Client: The target is a bacterial cupin domain protein: MIIDFNQIEEVRIDGFKGGRGELLTRNFVDACNKIMYSILKPGASSGFHTHVCNSEIIYIVSGIATFHYDDHVETATAGQVHYCPMGHSHYMENDTTENLVYFAVVPEHH

The starting minibinder is: QLNRPLTREELLAIARFSMRREVRRAARRDRRAGRRALRAVERAVDRLAEMTHVEQQAFIIQNF

Predicted structure:
């Protein structure tokens, strides 16, 4: 199966997961995975959240992401992956003046 | 296809899998709590089944 995000309708979310600012996202979701292609606008963030029965894999396409991962602060740029394993907590922010573009998968675990 | 609203069956599969630990936790308290948790999931699915694709996706990625 091929997923072409250009054929998926964009969803606009303000304050994603209790964060701030605007997220634009294109998604394919089934029982096993959320598969997402997203733009986090300048100054926007997700909210802090815990992955209880899933995890998250975030590949940076362009821009600079600041991750607050558990009690650490980390940055990622194009070509890098932020991995939040099950049982861990994080949020992502774009502290820059450019769009942050990323690909993400949220796989469900037993 | 990719932009079609999800069916009730598809939404139920997503919601049951995503919420399985919460339902199990309630059921460990007692059977009545487990049944109430499961019915709450099914009611949420029924509301989602009436929504547009965009509305379903906005709800799913924030809540599941």
């Amino acid at each position: 199966m091929i997923i072409d995000f250009n054929q998926i309708e964009e969803v606009r979310i303000d304050g994603f997961k209790g964060g701030r600012g605007e997220l634009l996202t294109r998604n394919f979701v089934d029982a096993c995975n959320k598969i997402m292609y997203s733009i986090l606008k300048p100054g926007a963030s997700s909210g802090f959240h815990t992955h209880v029965c899933n995890s998250e894999i975030i590949y940076i396409v362009s821009g600079i992401a600041t991750f607050h991962y558990d009690d650490h602060v980390e940055t990622a740029t194009a070509g890098q992956v932020h991995y939040c394993p099950m049982g861990h907590s994080h949020y992502m922010e774009n502290d820059t003046t450019e769009n942050l573009v990323y690909f993400a998968v949220v796989p469900e675990h037993h | 296809q990719l932009n079609r609203p999800l069916t009730r069956e598809e939404l139920l599969a997503i919601a049951r899998f995503s919420m399985r630990r919460e339902v199990r936790r309630a059921a460990r308290r007692d059977r009545r709590a487990g049944r109430r948790a499961l019915r709450a999931v099914e009611r949420a699915v029924d509301r989602l089944a009436e929504m547009t694709h965009v509305e379903q996706q906005a709800f799913i990625i924030q809540n599941f």

Consultant: Every structure and every effect on binding discussed here is computed, not measured.

Client: Binder L2 rests on target I8 and F28, and binder I14 on target V29 and D30. What does L2S+I14K do to binding?

Consultant: It is predicted to weaken binding greatly, so the starting sequence remains the working design. No reliable bound structure emerges. Both mutations swap a hydrophobic side chain for a polar one, so lost packing is a plausible cause.

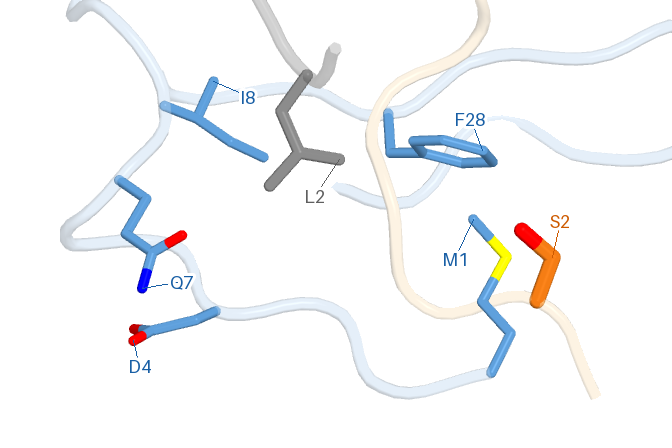
L2S is overlaid on the earlier pose near target I8 and F28, with the old side chain gray, the new one orange and target residues blue. Dashes in these pictures mark polar contacts in a single prediction; some don't hold up in repeat predictions, and the text doesn't count them.

Client: Binder R20 forms a salt bridge with target E108 and a hydrogen bond to the target's H109 backbone. I'm thinking about changing it along with L2, as L2D+R20A. Worth it?

Consultant: Not for binding; no change is expected, and neither mutation is kept. Neither new residue holds a steady contact, so L2 and R20 appear dispensable. That makes I14K the likelier culprit in the previous design.

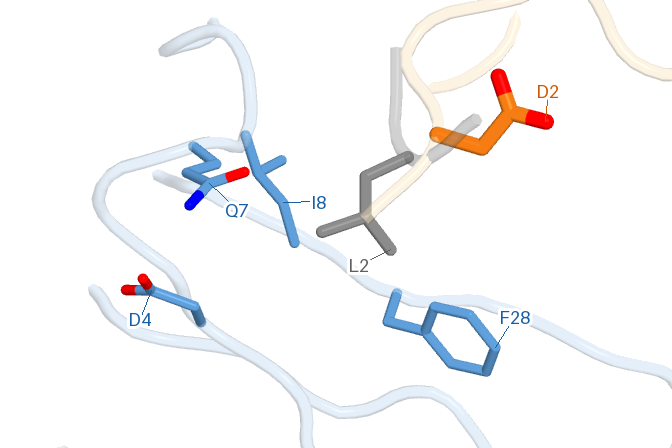
L2D is shown beside target D4, Q7, I8 and F28.

Client: Binder I60 lies against target V29, and the backbone of binder F64 hydrogen-bonds to target K34. Is the binder worse after I60D+F64D?

Consultant: Yes, it is predicted to bind far worse, and its placement becomes uncertain. Putting a charge against valine probably costs hydrophobic packing, though F64D may share the blame.

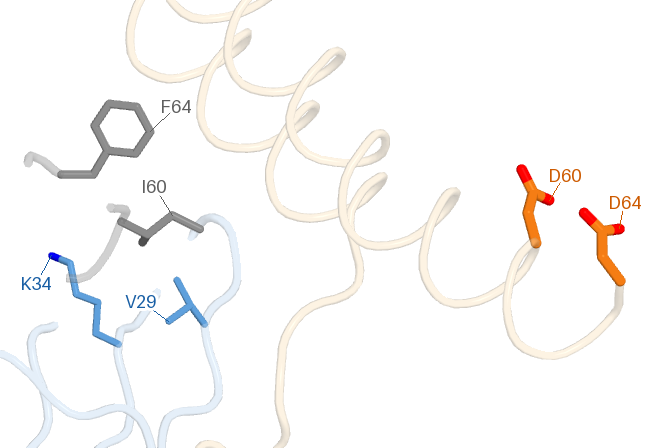
I60D+F64D is overlaid on the earlier pose near target V29 and K34.

Client: Binder A13 grazes target A31, while binder Q62 sits on target I13 and F16. Would A13F+Q62M make the binder better?

Consultant: Probably not; predicted binding is worse, with no dependable pose to explain it. Phenylalanine may crowd the alanine's site, or glutamine's polar tip may matter.

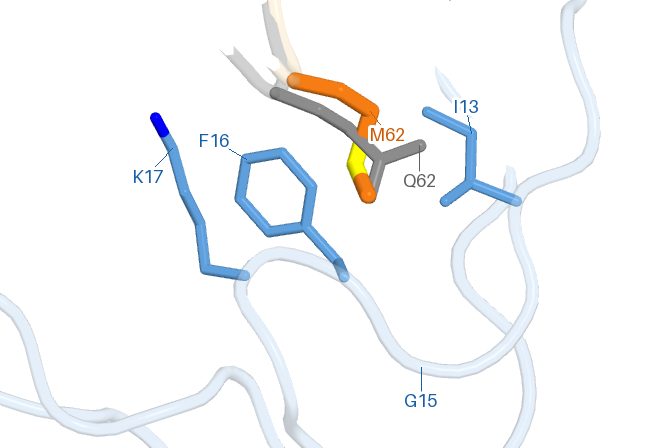
Q62M is shown with target I13, G15, F16 and K17.

Client: Binder R21 contacts target V52 and C53, and binder I61 nestles among target I13, F16 and N27. Does R21M+I61F tend to improve or spoil binding?

Consultant: It tends to spoil it in the predictions, and the new contacts are uncertain. A rigid ring may not fit where isoleucine does, but the loss of arginine could also contribute.

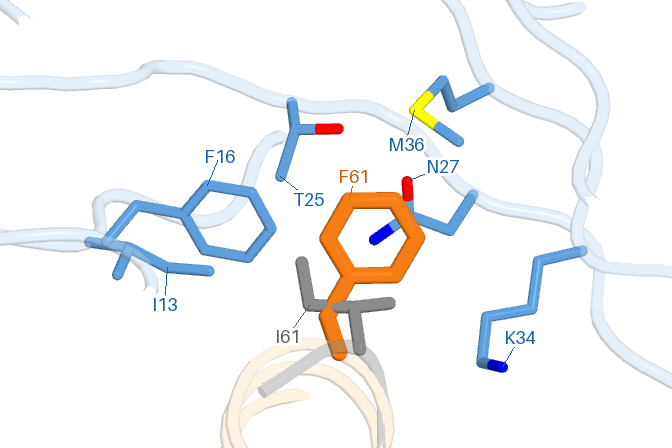
I61F is shown among target I13, F16, N27 and M36.

Client: What does I14R+R21M do, given that these first-helix residues cover target V29 and D30, and V52 and C53, respectively?

Consultant: It sharply weakens predicted binding and leaves no trustworthy pose. As with I14K, a positive charge replaces isoleucine, which suggests that nearby target D30 cannot compensate for lost hydrophobic contact. R21M's share is unresolved.

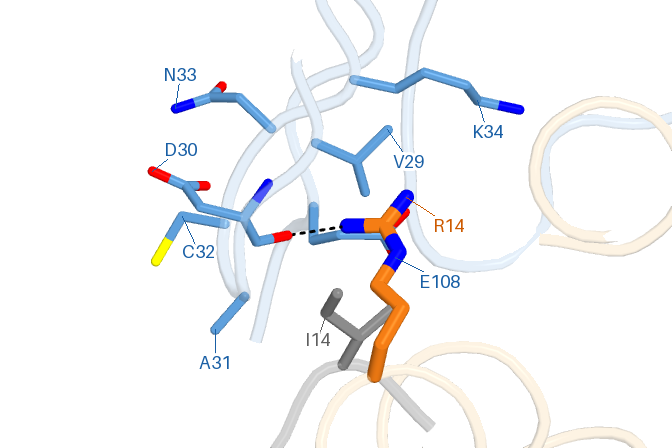
I14R is shown near target V29, D30 and A31.

Client: Binder N3 hydrogen-bonds to the backbone of target Q7 and E9 and leans on I8 and E9. Binder A58 just brushes target V11 and I13. Is N3M+A58W worth it?

Consultant: Probably not; binding is predicted to fall, and the complex is poorly defined. Methionine's side chain cannot replace asparagine's hydrogen bonds, and tryptophan may be too large, so either could be responsible.

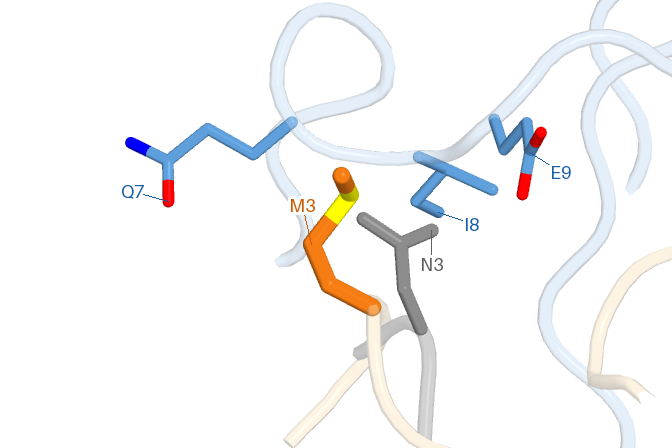
N3M is shown beside target Q7, I8 and E9.

Client: I14Y+R20N+F64D changes the residues facing target V29 and D30, E108 and H109, and K34, respectively. Is it worse than the working design?

Consultant: Yes, it is expected to bind far worse, with no credible docking arrangement. Since R20 seemed dispensable earlier, suspicion falls on I14Y and F64D.

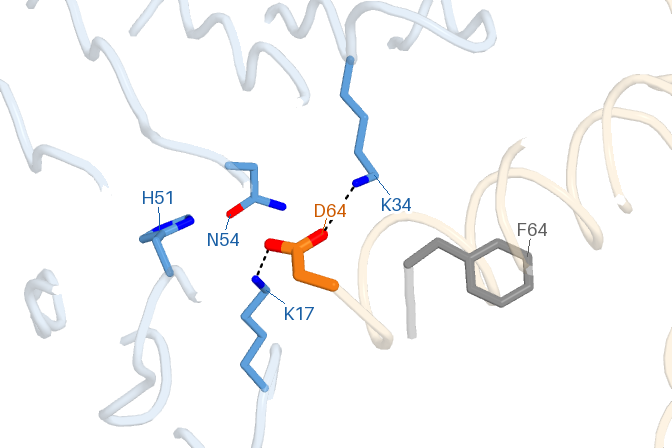
F64D is shown with target K17, K34, H51 and N54.

Client: Binder L2 touches target I8 and F28, and binder F17 lies against target A31 and E108. Would L2W+F17R make the binder better?

Consultant: Probably, yes. Predicted binding improves, and this becomes the working design. W2 keeps leucine's partners and also reaches target I2, I3 and Q7, while R17 rests against target E108. The broader ring could help, as could a positive charge near glutamate.

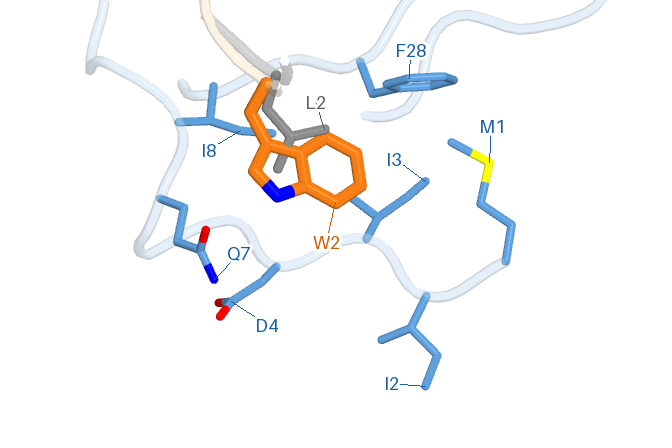
L2W is shown with target I2, I3, Q7, I8 and F28.

Client: Binder W2 now spans that N-terminal patch of the target, while binder L6, in the same loop, has no stable contact. Does W2L+L6M improve or spoil binding?

Consultant: It seems to do neither in the predictions, so the working design keeps W2 and L6. L2 retreats to target I8 and F28, and M6 only skims target V29. This hints that F17R supplied much of the previous gain, unless M6 offsets the loss of tryptophan.

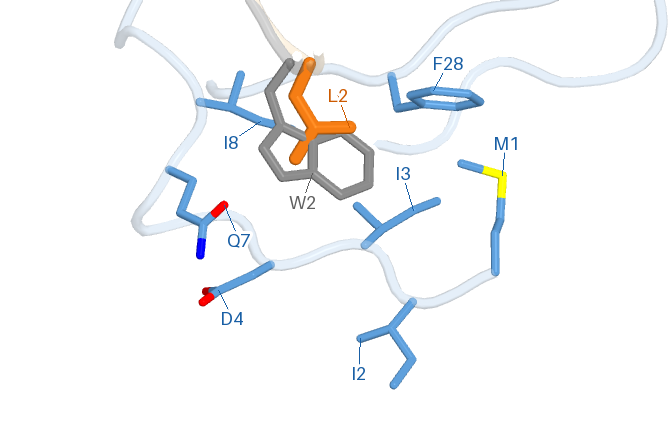
W2L is shown with target I2, I3, I8 and F28.

Client: Binder N3 still bonds to the backbone of target Q7 and E9, and binder A58 lightly meets target V11 and I13. What does N3K+A58I do?

Consultant: It weakens computed binding greatly. K3 has no steady partner, and binder W2 loses target I2 and I3. Binder I58 settles on target V11, binder R20 gains target H110, and binder I61 adds a backbone hydrogen bond to target K17, but these do not compensate. Asparagine may anchor the binder's N-terminal loop, or the bulkier I58 may shift the fit.

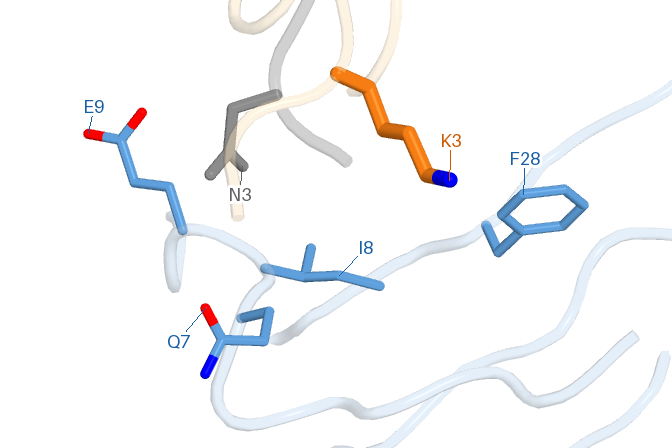
N3K is shown near target Q7, I8, E9 and F28.

Client: Binder R20 pairs with target E108, binder R21 covers target V52 and C53, and binder Q57 only just reaches target V11, N27, F28 and V29. Is R20M+R21E+Q57E worthwhile?

Consultant: Probably not; binding is predicted to fall steeply, without a reliable pose. Removing arginines and adding glutamates makes the binder more negative, which probably suits this rather acidic target surface poorly.

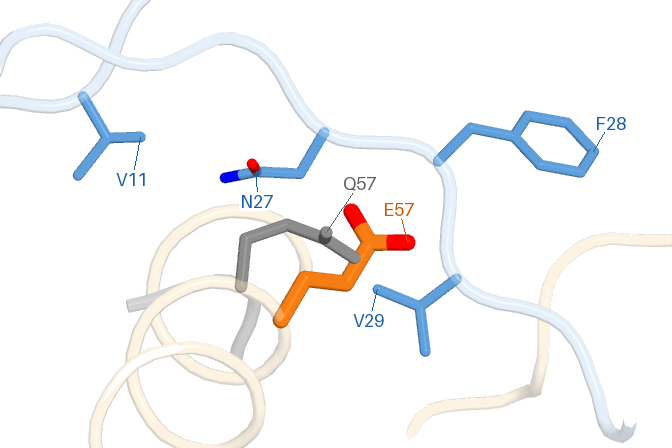
Q57E is shown with target V11, N27, F28 and V29.

Client: Binder R17 lies on target E108, and binder R21 on target V52 and C53. Is R17Y+R21Y worse than the working design?

Consultant: Yes, its modelled binding is worse. Y17 keeps target E108 and adds packing and a hydrogen bond with target H110, while Y21 keeps target C53 but loses V52. That loss, or the missing positive charges, may outweigh the added contacts.

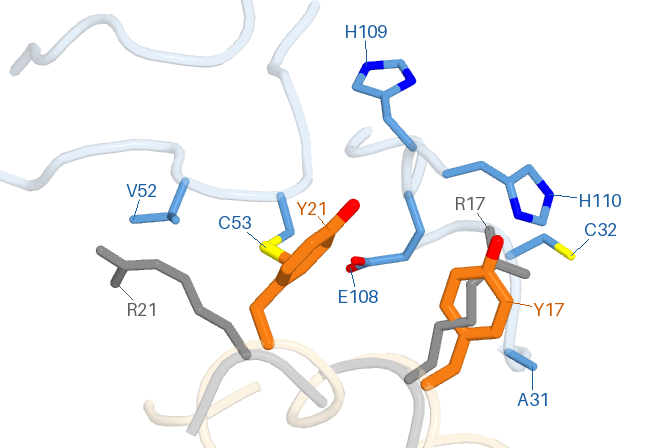
R17Y+R21Y is shown near target V52, C53, E108 and H110.

Client: In the third helix, binder V54 meets target E9 and V11, and binder A58 grazes target V11 and I13. Would V54F+A58W be better?

Consultant: Probably not; the prediction looks far worse, and the binder cannot be placed with confidence. Both designs containing A58W lose ground, which suggests limited room there, although neither isolates it.

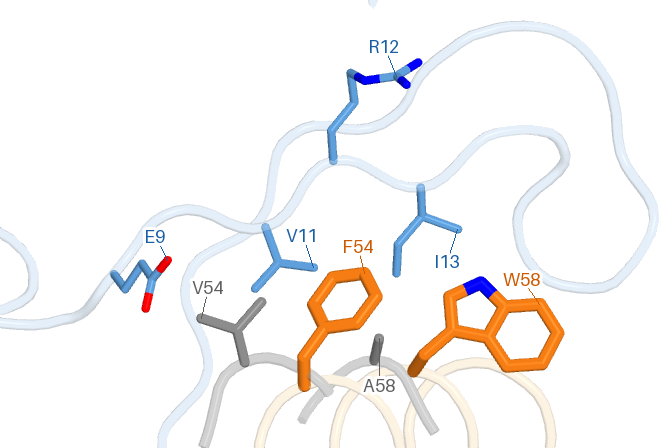
V54F+A58W is shown beside target E9, V11, R12 and I13.

Client: Binder H53 makes only faint contact with target I8 and E9, as does binder Q57 with target V11, N27, F28 and V29. Does H53S+Q57I tend to improve or spoil binding?

Consultant: It tends to improve predicted binding, and both mutations join the working design. I57 now packs against target V11, N27 and V29, while S53 has no consistent contact. A branched hydrophobic side chain between valines is the likely benefit, though removing histidine may also help.

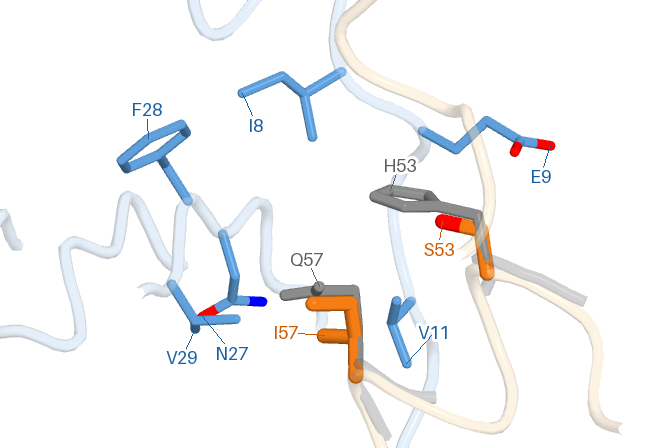
H53S+Q57I is shown with target I8, E9, V11, N27 and V29.

Client: With binder I57 seated there, and binder A58 close to target V11 and I13, what does I57F+A58E do?

Consultant: It is predicted to weaken binding severely, leaving no clear pose. Phenylalanine may overfill the site, and glutamate would bring a charge up against hydrophobic side chains.

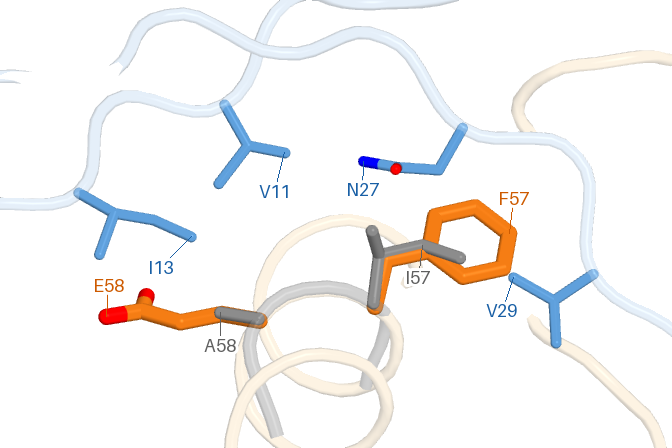
I57F+A58E is shown near target V11, I13, N27 and V29.

Client: Binder A49, in the second helix, has no lasting target contact. Binder V54 rests on target E9 and V11, and binder F64 bonds through its backbone to target K34. Is A49V+V54K+F64L worth it?

Consultant: Probably, yes. A gain is predicted, and this becomes the working design. K54 retains valine's partners and adds a hydrogen bond to the backbone of target E10. V49 still makes no steady contact, and L64 preserves the bond to target K34. Lysine's long, positively tipped chain beside target glutamates is the most visible explanation, but the mutations are not tested separately.

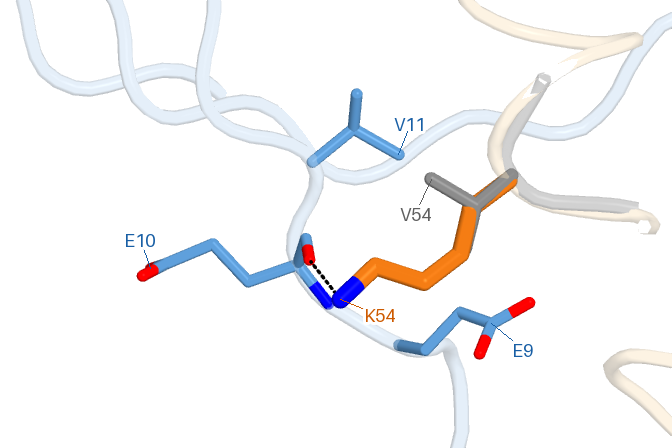
V54K is shown beside target E9, E10 and V11.

Client: Which design is best overall?

Consultant: The one carrying L2W+F17R+A49V+H53S+V54K+Q57I+F64L. It is predicted to bind far better than the start, with a confidently modelled interface. In that complex, binder S53 hydrogen-bonds to target E9, and binder R20 rests on target H110 instead of pairing with E108.

Its sequence is: QWNRPLTREELLAIARRSMRREVRRAARRDRRAGRRALRAVERAVDRLVEMTSKEQIAFIIQNL

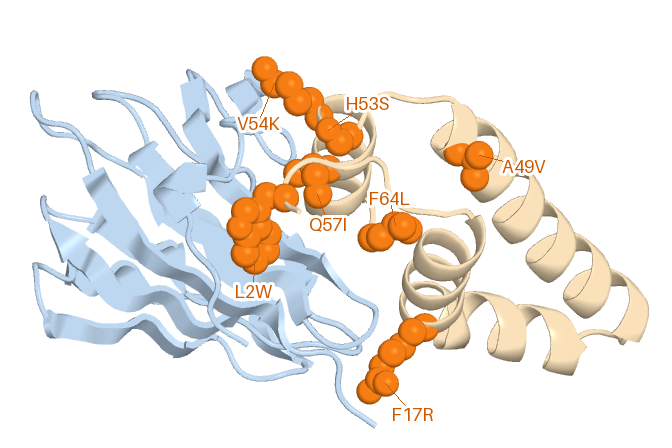
The final complex is shown with the target pale blue, the binder pale orange and side chains that differ from the start as orange spheres.

Client: So what does this target want from a binder?

Consultant: The predictions favor branched hydrophobic side chains at the center: binder I14, I57 and I60 around target V29, and binder I61 against target I13, F16 and N27, with binder Q62 alongside. Around that core, they favor asparagine at binder position 3 for hydrogen bonds to the target backbone, and long, positive side chains at 17, 21 and 54. Binder positions 2 and 20 appear forgiving, and 64, which bonds through its backbone, accepts leucine or phenylalanine.

They argue against charge at binder positions 14 and 60, aromatic rings at 14, 54, 57 and 61, larger replacements for alanine at 58, and acidic residues at 21, 57 and 64. Because every design combines mutations, these preferences for individual positions remain inferences.